# Mutating a minibinder against ribosome hibernation promoting factor

The starting design is a helical minibinder of 80 residues that lies against ribosome hibernation promoting factor from Pseudomonadota. All structures and outcomes here are computed, not measured, and real binding may differ.

Target sequence: MMNIQITGHKISITPSIREYILQKFAKIQRHYSQVIDAHVVLEVNKLINKIEITTHLPKKDLHIEVEHSDMYAAIDIIADKMDRQIIRYKEIHSDSIHSGKSLV

Starting binder: SSEELKRKAKEIYEELERELKENGGELTEEQIKAIRKELKKIRVLLTAEDADVVKALYGNAEFTKQNILESIREDKEENQ

Modelled complex:
Amino acid sequence: MMNIQITGHKISITPSIREYILQKFAKIQRHYSQVIDAHVVLEVNKLINKIEITTHLPKKDLHIEVEHSDMYAAIDIIADKMDRQIIRYKEIHSDSIHSGKSLV
Amino acid sequence: SSEELKRKAKEIYEELERELKENGGELTEEQIKAIRKELKKIRVLLTAEDADVVKALYGNAEFTKQNILESIREDKEENQ
């Protein structure tokens, strides 16, 4: 189960944006079985949208920031970045368990 | 429903178009560009058929309108 806290800095978090964030991050939970604890902060300054995420994994804290002129695009990008970092985190810990998985 | 979201999106379109027509001389080039880009995106929303796509595009349009209007409001406060 992903535990996501969403905060707007000087902006309102609409139900639509909240749902979009949750949908994008739920896909990460489908391939990572441990609990993910994340704090998401959204900010807008001079028509530039910023989204930050801080994630606490058992052996590593992740911090990712994205800026974009379109908030939904920023959400897409940060979700992709987080997914890639979760996959890398899994591979690092899976390498100690799956030491023979690389056949090349 | 998609029909309801499209009606609300058309209201956003009209509100932003009104800003251009009535207050365009007071807007920054970045604000004008943001409005015109959003008007184009709303035109795409109005022709979309997938309900999930319409819902996502509407949420984005609502958020973007708020940001544009807040940017305009902030400029007025800086001039007071």

Helix 3 supplies most of the binder's contacts. Its Phe63 sits among target Ile11, Ile17, Val44 and Met71, while its Ala56, Asn67 and Ser71 rest against target Tyr20, Val44 and Leu47, respectively. Binder Asn60 hydrogen-bonds to target Asp70 and leans on target Tyr72. Salt bridges join binder Lys41 (helix 2), Lys55 and Glu78 to target Asp70, Glu19 and Lys46, in that order.

Each variant is compared with the baseline, the best design so far.

## Q66D+N67K+E78K

With Q66D+N67K+E78K, the binder is predicted to bind far less strongly. Originally, binder Gln66 grazes target Thr14, Asn67 meets target Val44, and Glu78 pairs with target Lys46. The variant has no reliable placement. Charge beside valine and repulsion between lysines are both plausible causes.

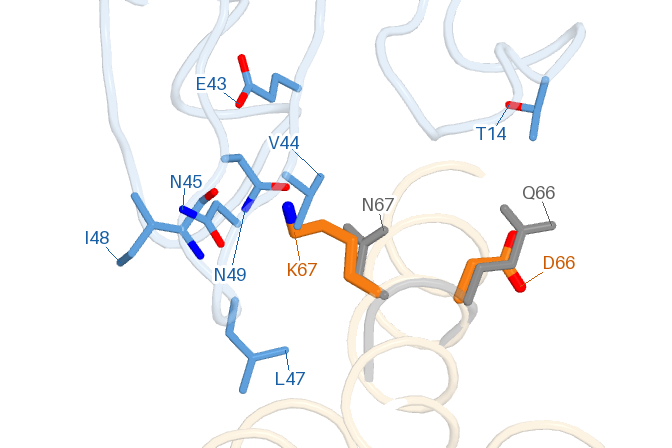
N67K and Q66D overlaid on the earlier pose, with old side chains gray, new ones orange, and target residues, including Thr14, Val44 and Leu47, blue. Throughout, dashed lines are the polar contacts of just the one model drawn; the text goes by what most predictions agree on, which may be fewer bonds.

## K55R+F63D+S71T

For K55R+F63D+S71T, the computed verdict is a large loss, with no dependable binding geometry. Binder Arg55 could in principle still pair with target Glu19, and Thr71 still meet target Leu47. Replacing binder Phe63 with a carboxylate in a hydrophobic patch looks costliest, though that change is not tested alone.

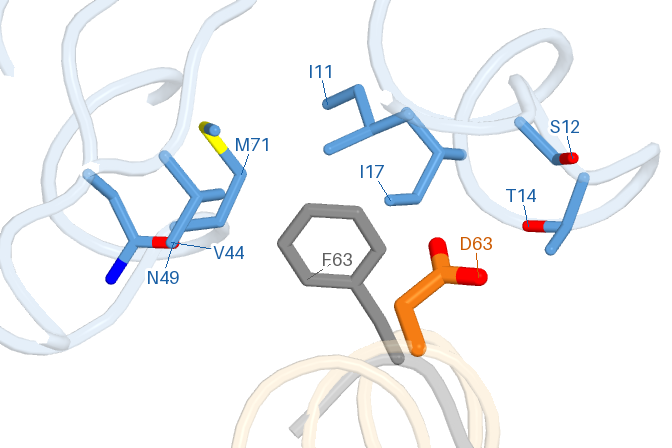
F63D overlaid on the earlier pose, among target Ile11, Ile17, Val44 and Met71.

## A34E

The A34E variant loses much of its predicted affinity. Binder Ala34, on helix 2, only brushes target Leu47, yet glutamate here leaves the docking uncertain. There may be little room for a longer, charged group beside that leucine.

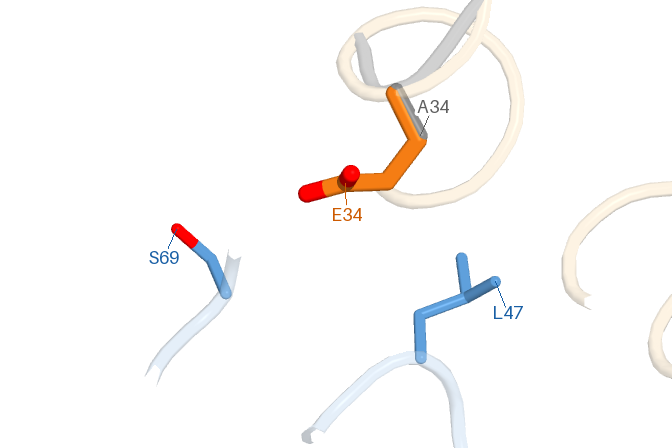
A34E overlaid on the earlier pose, near target Leu47 and Ser69.

## N67F

Carrying N67F, the design is expected to be a far weaker binder than the baseline. Binder Asn67 fits against target Val44, whereas phenylalanine yields no convincing complex. A nonpolar group should suit valine, so the ring may simply be too large.

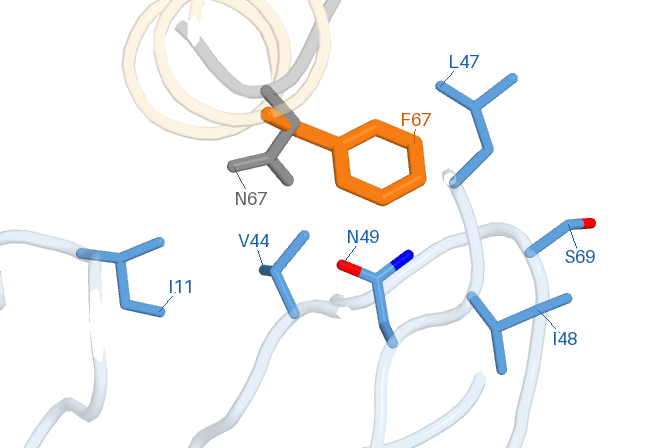
N67F with target Ile11, Val44, Leu47 and Asn49.

## S71R

In the modelled complex, S71R binds far less favorably than the baseline. Binder Ser71 lies against target Leu47, and with arginine the binder has no well-defined position. Both length and charge probably suit this nonpolar neighbor poorly.

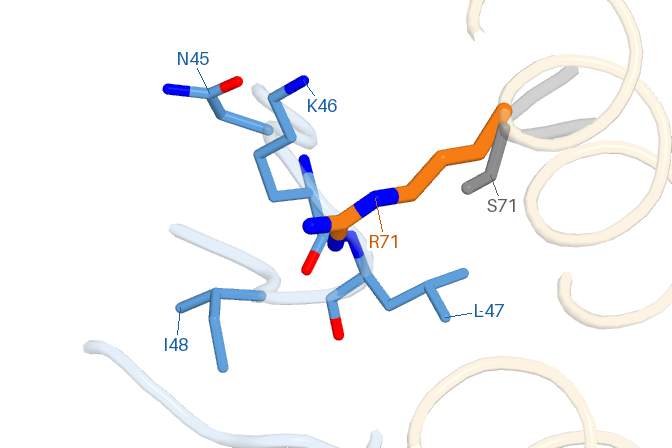
S71R overlaid on the earlier pose, beside target Lys46 and Leu47.

## T28S+S71V+E78K

In mutant T28S+S71V+E78K, predicted binding is greatly diminished, and no trustworthy arrangement emerges. The binder's loop residue Thr28 has no lasting target contact. Valine adds branching beside target Leu47, and lysine replaces the acidic partner of target Lys46. Either could be responsible.

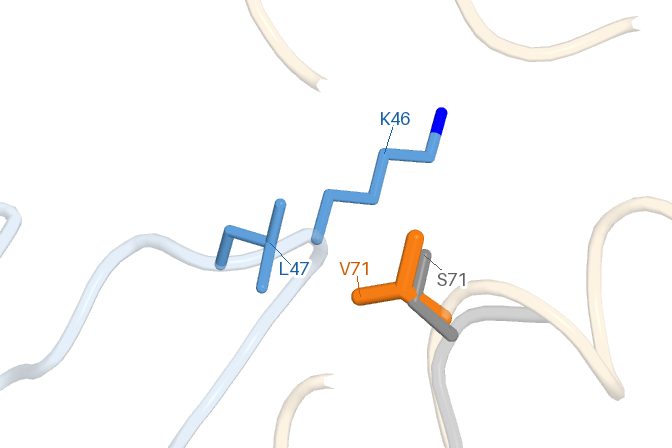
S71V beside target Lys46 and Leu47.

## A56L

With A56L, the binder is expected to bind less strongly. Binder Ala56 tucks against target Tyr20, but the leucine variant cannot be placed reliably. Leucine is chemically compatible with an aromatic ring, which suggests a problem of length or shape.

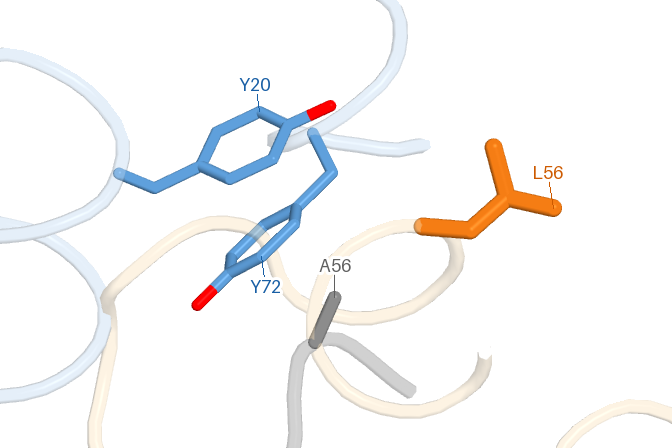
A56L overlaid on the earlier pose, near target Tyr20 and Tyr72.

## E30V

For E30V, the predicted verdict is a gain. Binder Glu30, on helix 2, hardly reaches target Leu47, whereas valine settles against it. The added nonpolar contact may explain the improvement. This variant replaces the starting design as the baseline.

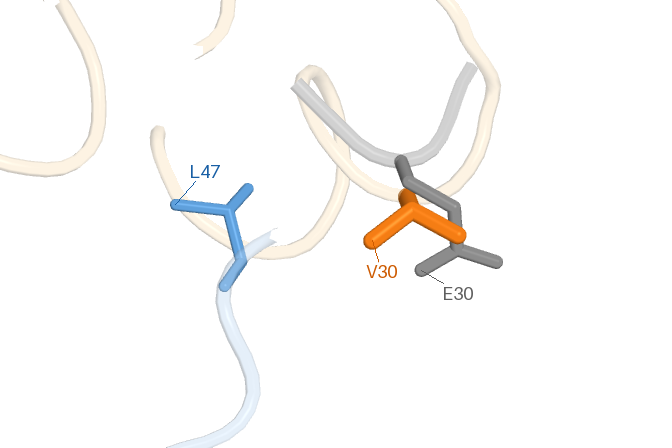
E30V beside target Leu47.

## V30I+K41Q+N67H

The V30I+K41Q+N67H variant drops sharply in predicted affinity and has no credible docking. Isoleucine adds bulk beside target Leu47, glutamine removes the charge that pairs with target Asp70, and histidine brings a ring toward target Val44. Their effects cannot be separated.

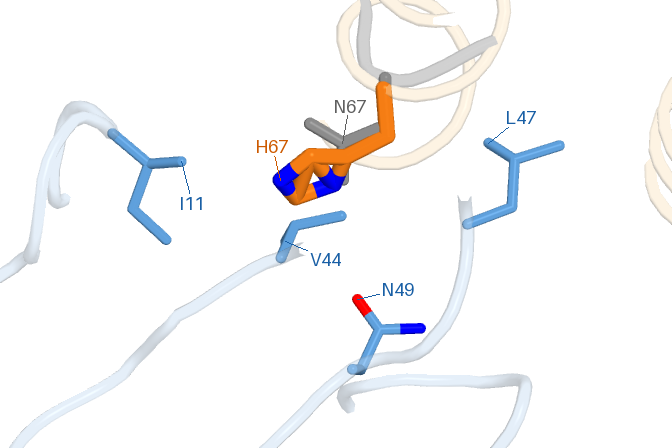
N67H overlaid on the earlier pose, near target Ile11, Val44 and Leu47.

## G59H+N60S+I68F

Carrying G59H+N60S+I68F, the design is predicted to be a much weaker binder, with its placement unresolved. Binder Gly59 skims target Ser16 and Tyr72, and binder Ile68 skims target Leu47, so rings might crowd both spots. Serine may also be too short to keep binder Asn60's hydrogen bond to target Asp70.

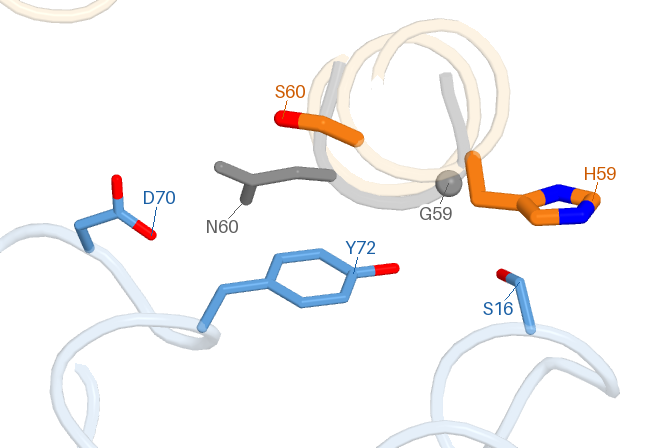
N60S and G59H with target Ser16, Asp70 and Tyr72.

## G59L

Modelled with the target, G59L binds far less favorably than the baseline, and no clear binding mode remains. Having no side chain, binder Gly59 probably lets helix 3 approach target Ser16 and Tyr72 more closely than leucine can.

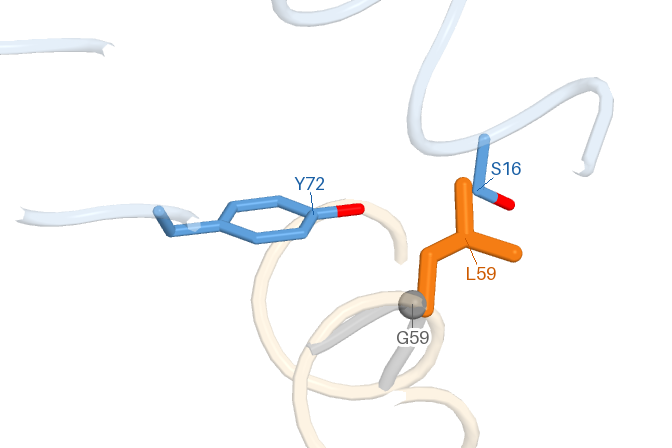
G59L overlaid on the earlier pose, near target Ser16 and Tyr72.

## N67V

In mutant N67V, predicted binding is greatly enhanced. Binder Asn67 contacts target Val44, while valine engages both Val44 and Leu47. Being compact and nonpolar, it seems to fit where phenylalanine does not.

Elsewhere, hydrogen bonds form from binder Gly59's backbone to target Tyr72 and from binder Gln66 to target Ser12's backbone, and binder Glu62 meets target Thr14. Binder Lys37 loses a hydrogen bond to target Ser69, and binder Phe63 leaves target Val44. The baseline now carries E30V+N67V.

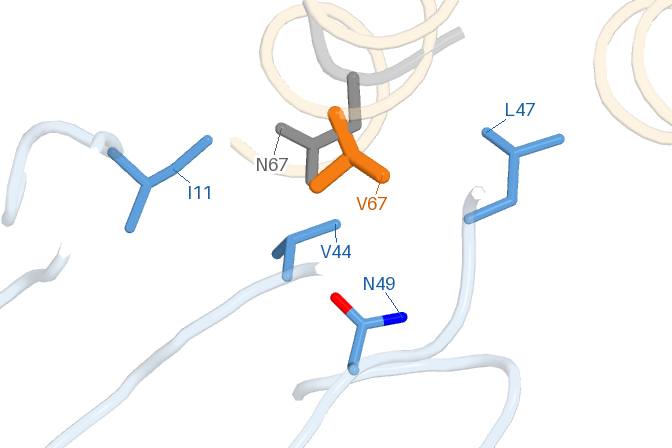
N67V with target Ile11, Val44, Leu47 and Asn49.

## V30E+A56V+E70K

With V30E+A56V+E70K, the binder is predicted to bind more strongly. Binder Ala56, by now only grazing target Tyr72, becomes a valine nestled against target Tyr20 and Tyr72. Binder Glu70 scarcely meets target Lys10, but lysine lies along it and hydrogen-bonds to target Val44's backbone. Binder position 30 only brushes target Leu47 before and after, so restoring glutamate may cost little.

Binder Phe63 regains target Val44, while binder Glu78 loses its bridge to target Lys46. No single mutation can take the credit, and all three enter the baseline.

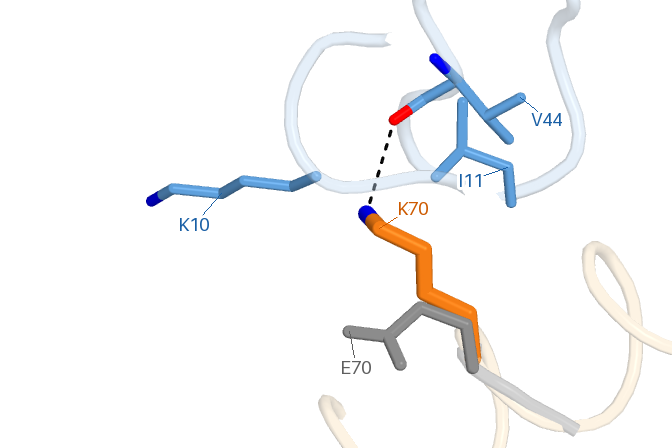
E70K with target Lys10, Ile11 and Val44.

## E30G

For E30G, the computed verdict is roughly neutral. Glutamate and glycine both make only glancing contact with target Leu47, suggesting that this side chain now matters little. The baseline keeps Glu30.

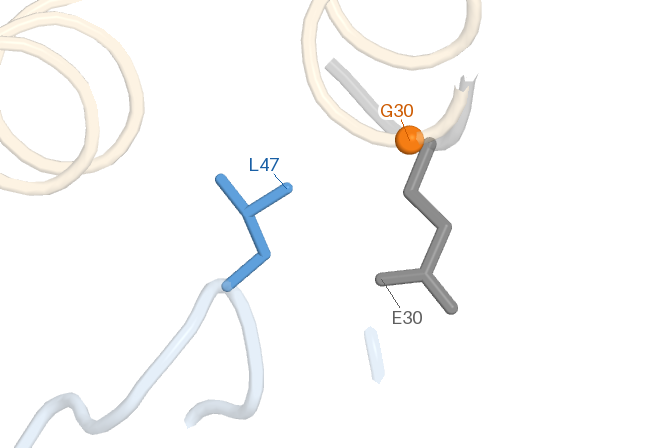
E30G beside target Leu47.

## N60H+Q66R+K76R

The N60H+Q66R+K76R variant loses predicted affinity. Binder His60 keeps the hydrogen bond to target Asp70, and binder position 76 stays out of steady contact. Binder Arg66 shifts to target Thr14, giving up glutamine's packing against target Ile11 and Ser12 and its bond to the latter's backbone.

Binder Glu78 recovers its salt bridge, but binder Val56 leaves target Tyr72, and target Val44 loses its contact with binder Phe63 and its bond to binder Lys70. These losses plausibly outweigh the bridge.

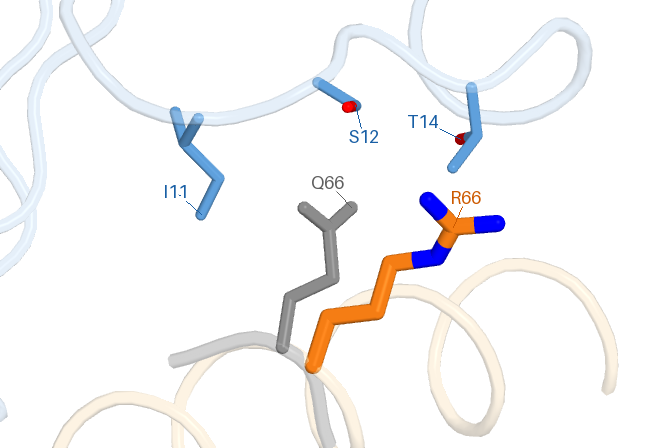
Q66R with target Ile11, Ser12 and Thr14.

## E30L+G59R+E62L

Carrying E30L+G59R+E62L, the design is expected to be a far weaker binder. Binder Leu30 still only skims target Leu47, and Leu62 drops the contact with target Thr14. Binder Arg59 meets target Ser16 but lacks glycine's backbone bond to target Tyr72. Binder Lys55 also parts from target Glu19, and binder Val56 from both tyrosines, as though arginine props this end of the helix away.

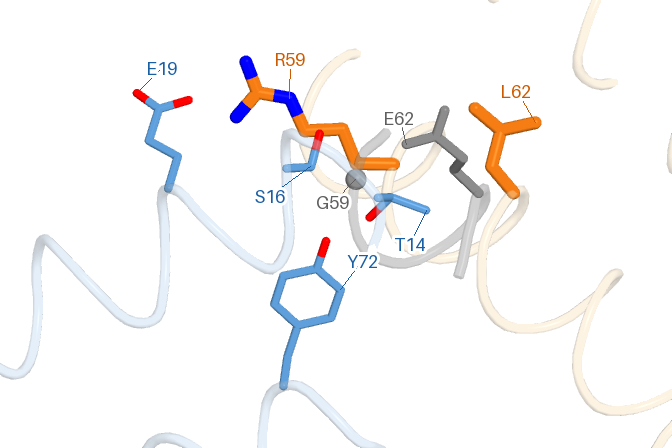
G59R and E62L with target Thr14, Ser16, Glu19 and Tyr72.

## N60F

In the modelled complex, N60F binds far less favorably than the baseline. Phenylalanine still touches target Tyr72 but cannot supply asparagine's hydrogen bond to target Asp70. Binder Gly59 also loses its bond to target Tyr72, and binder Lys70 its packing against target Lys10. This site appears to need a hydrogen-bond donor.

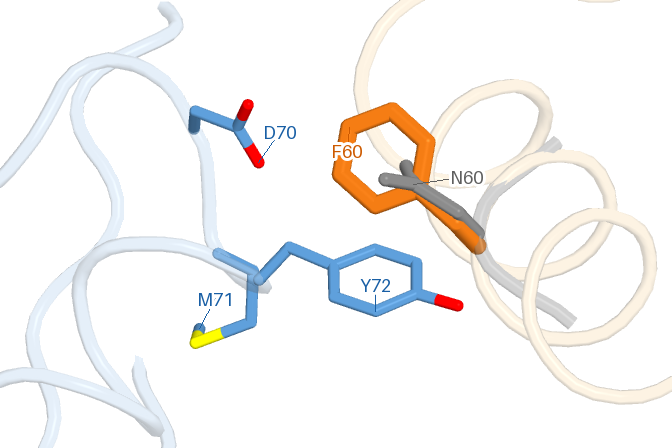
N60F with target Asp70, Met71 and Tyr72.

## The final design: A56V+N67V+E70K

The best design differs from the start by A56V+N67V+E70K, with position 30 back at glutamate. It is predicted to bind far better than the start, and its interface is modelled with confidence.

Final binder: SSEELKRKAKEIYEELERELKENGGELTEEQIKAIRKELKKIRVLLTAEDADVVKVLYGNAEFTKQVILKSIREDKEENQ

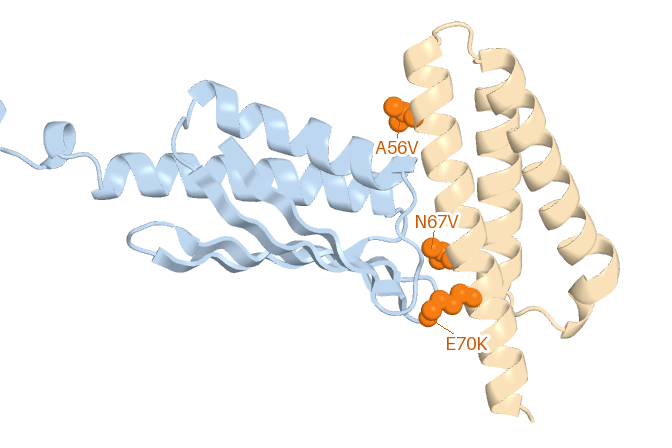
The final complex, with the target pale blue, the binder pale orange and the side chains changed from the start as orange spheres.

## What this target wants from a binder

The predictions favor a closely fitted nonpolar center on helix 3. Binder Phe63 fills the patch of target Ile11, Ile17, Val44 and Met71. A compact Val67, the clearest single improvement, covers target Val44 and Leu47. Binder Val56, tested only in combination, spans target Tyr20 and Tyr72. Small residues suit the close approaches: binder Gly59 by target Tyr72, and binder Ala34 and Ser71 by target Leu47.

Around this center, the favored design offers hydrogen-bond donors, with Asn60 serving target Asp70, and Gln66 and Lys70 serving the backbones of target Ser12 and Val44. Binder Lys41 and Lys55 match the negative charges of target Asp70 and Glu19.

The predictions disfavor long charged side chains at binder positions 34 and 71, leucine at 56 or 59, and phenylalanine at 60 or 67. Charge at 63 or 67 and lysine at 78 also look unfavorable, although that evidence comes only from combined mutations.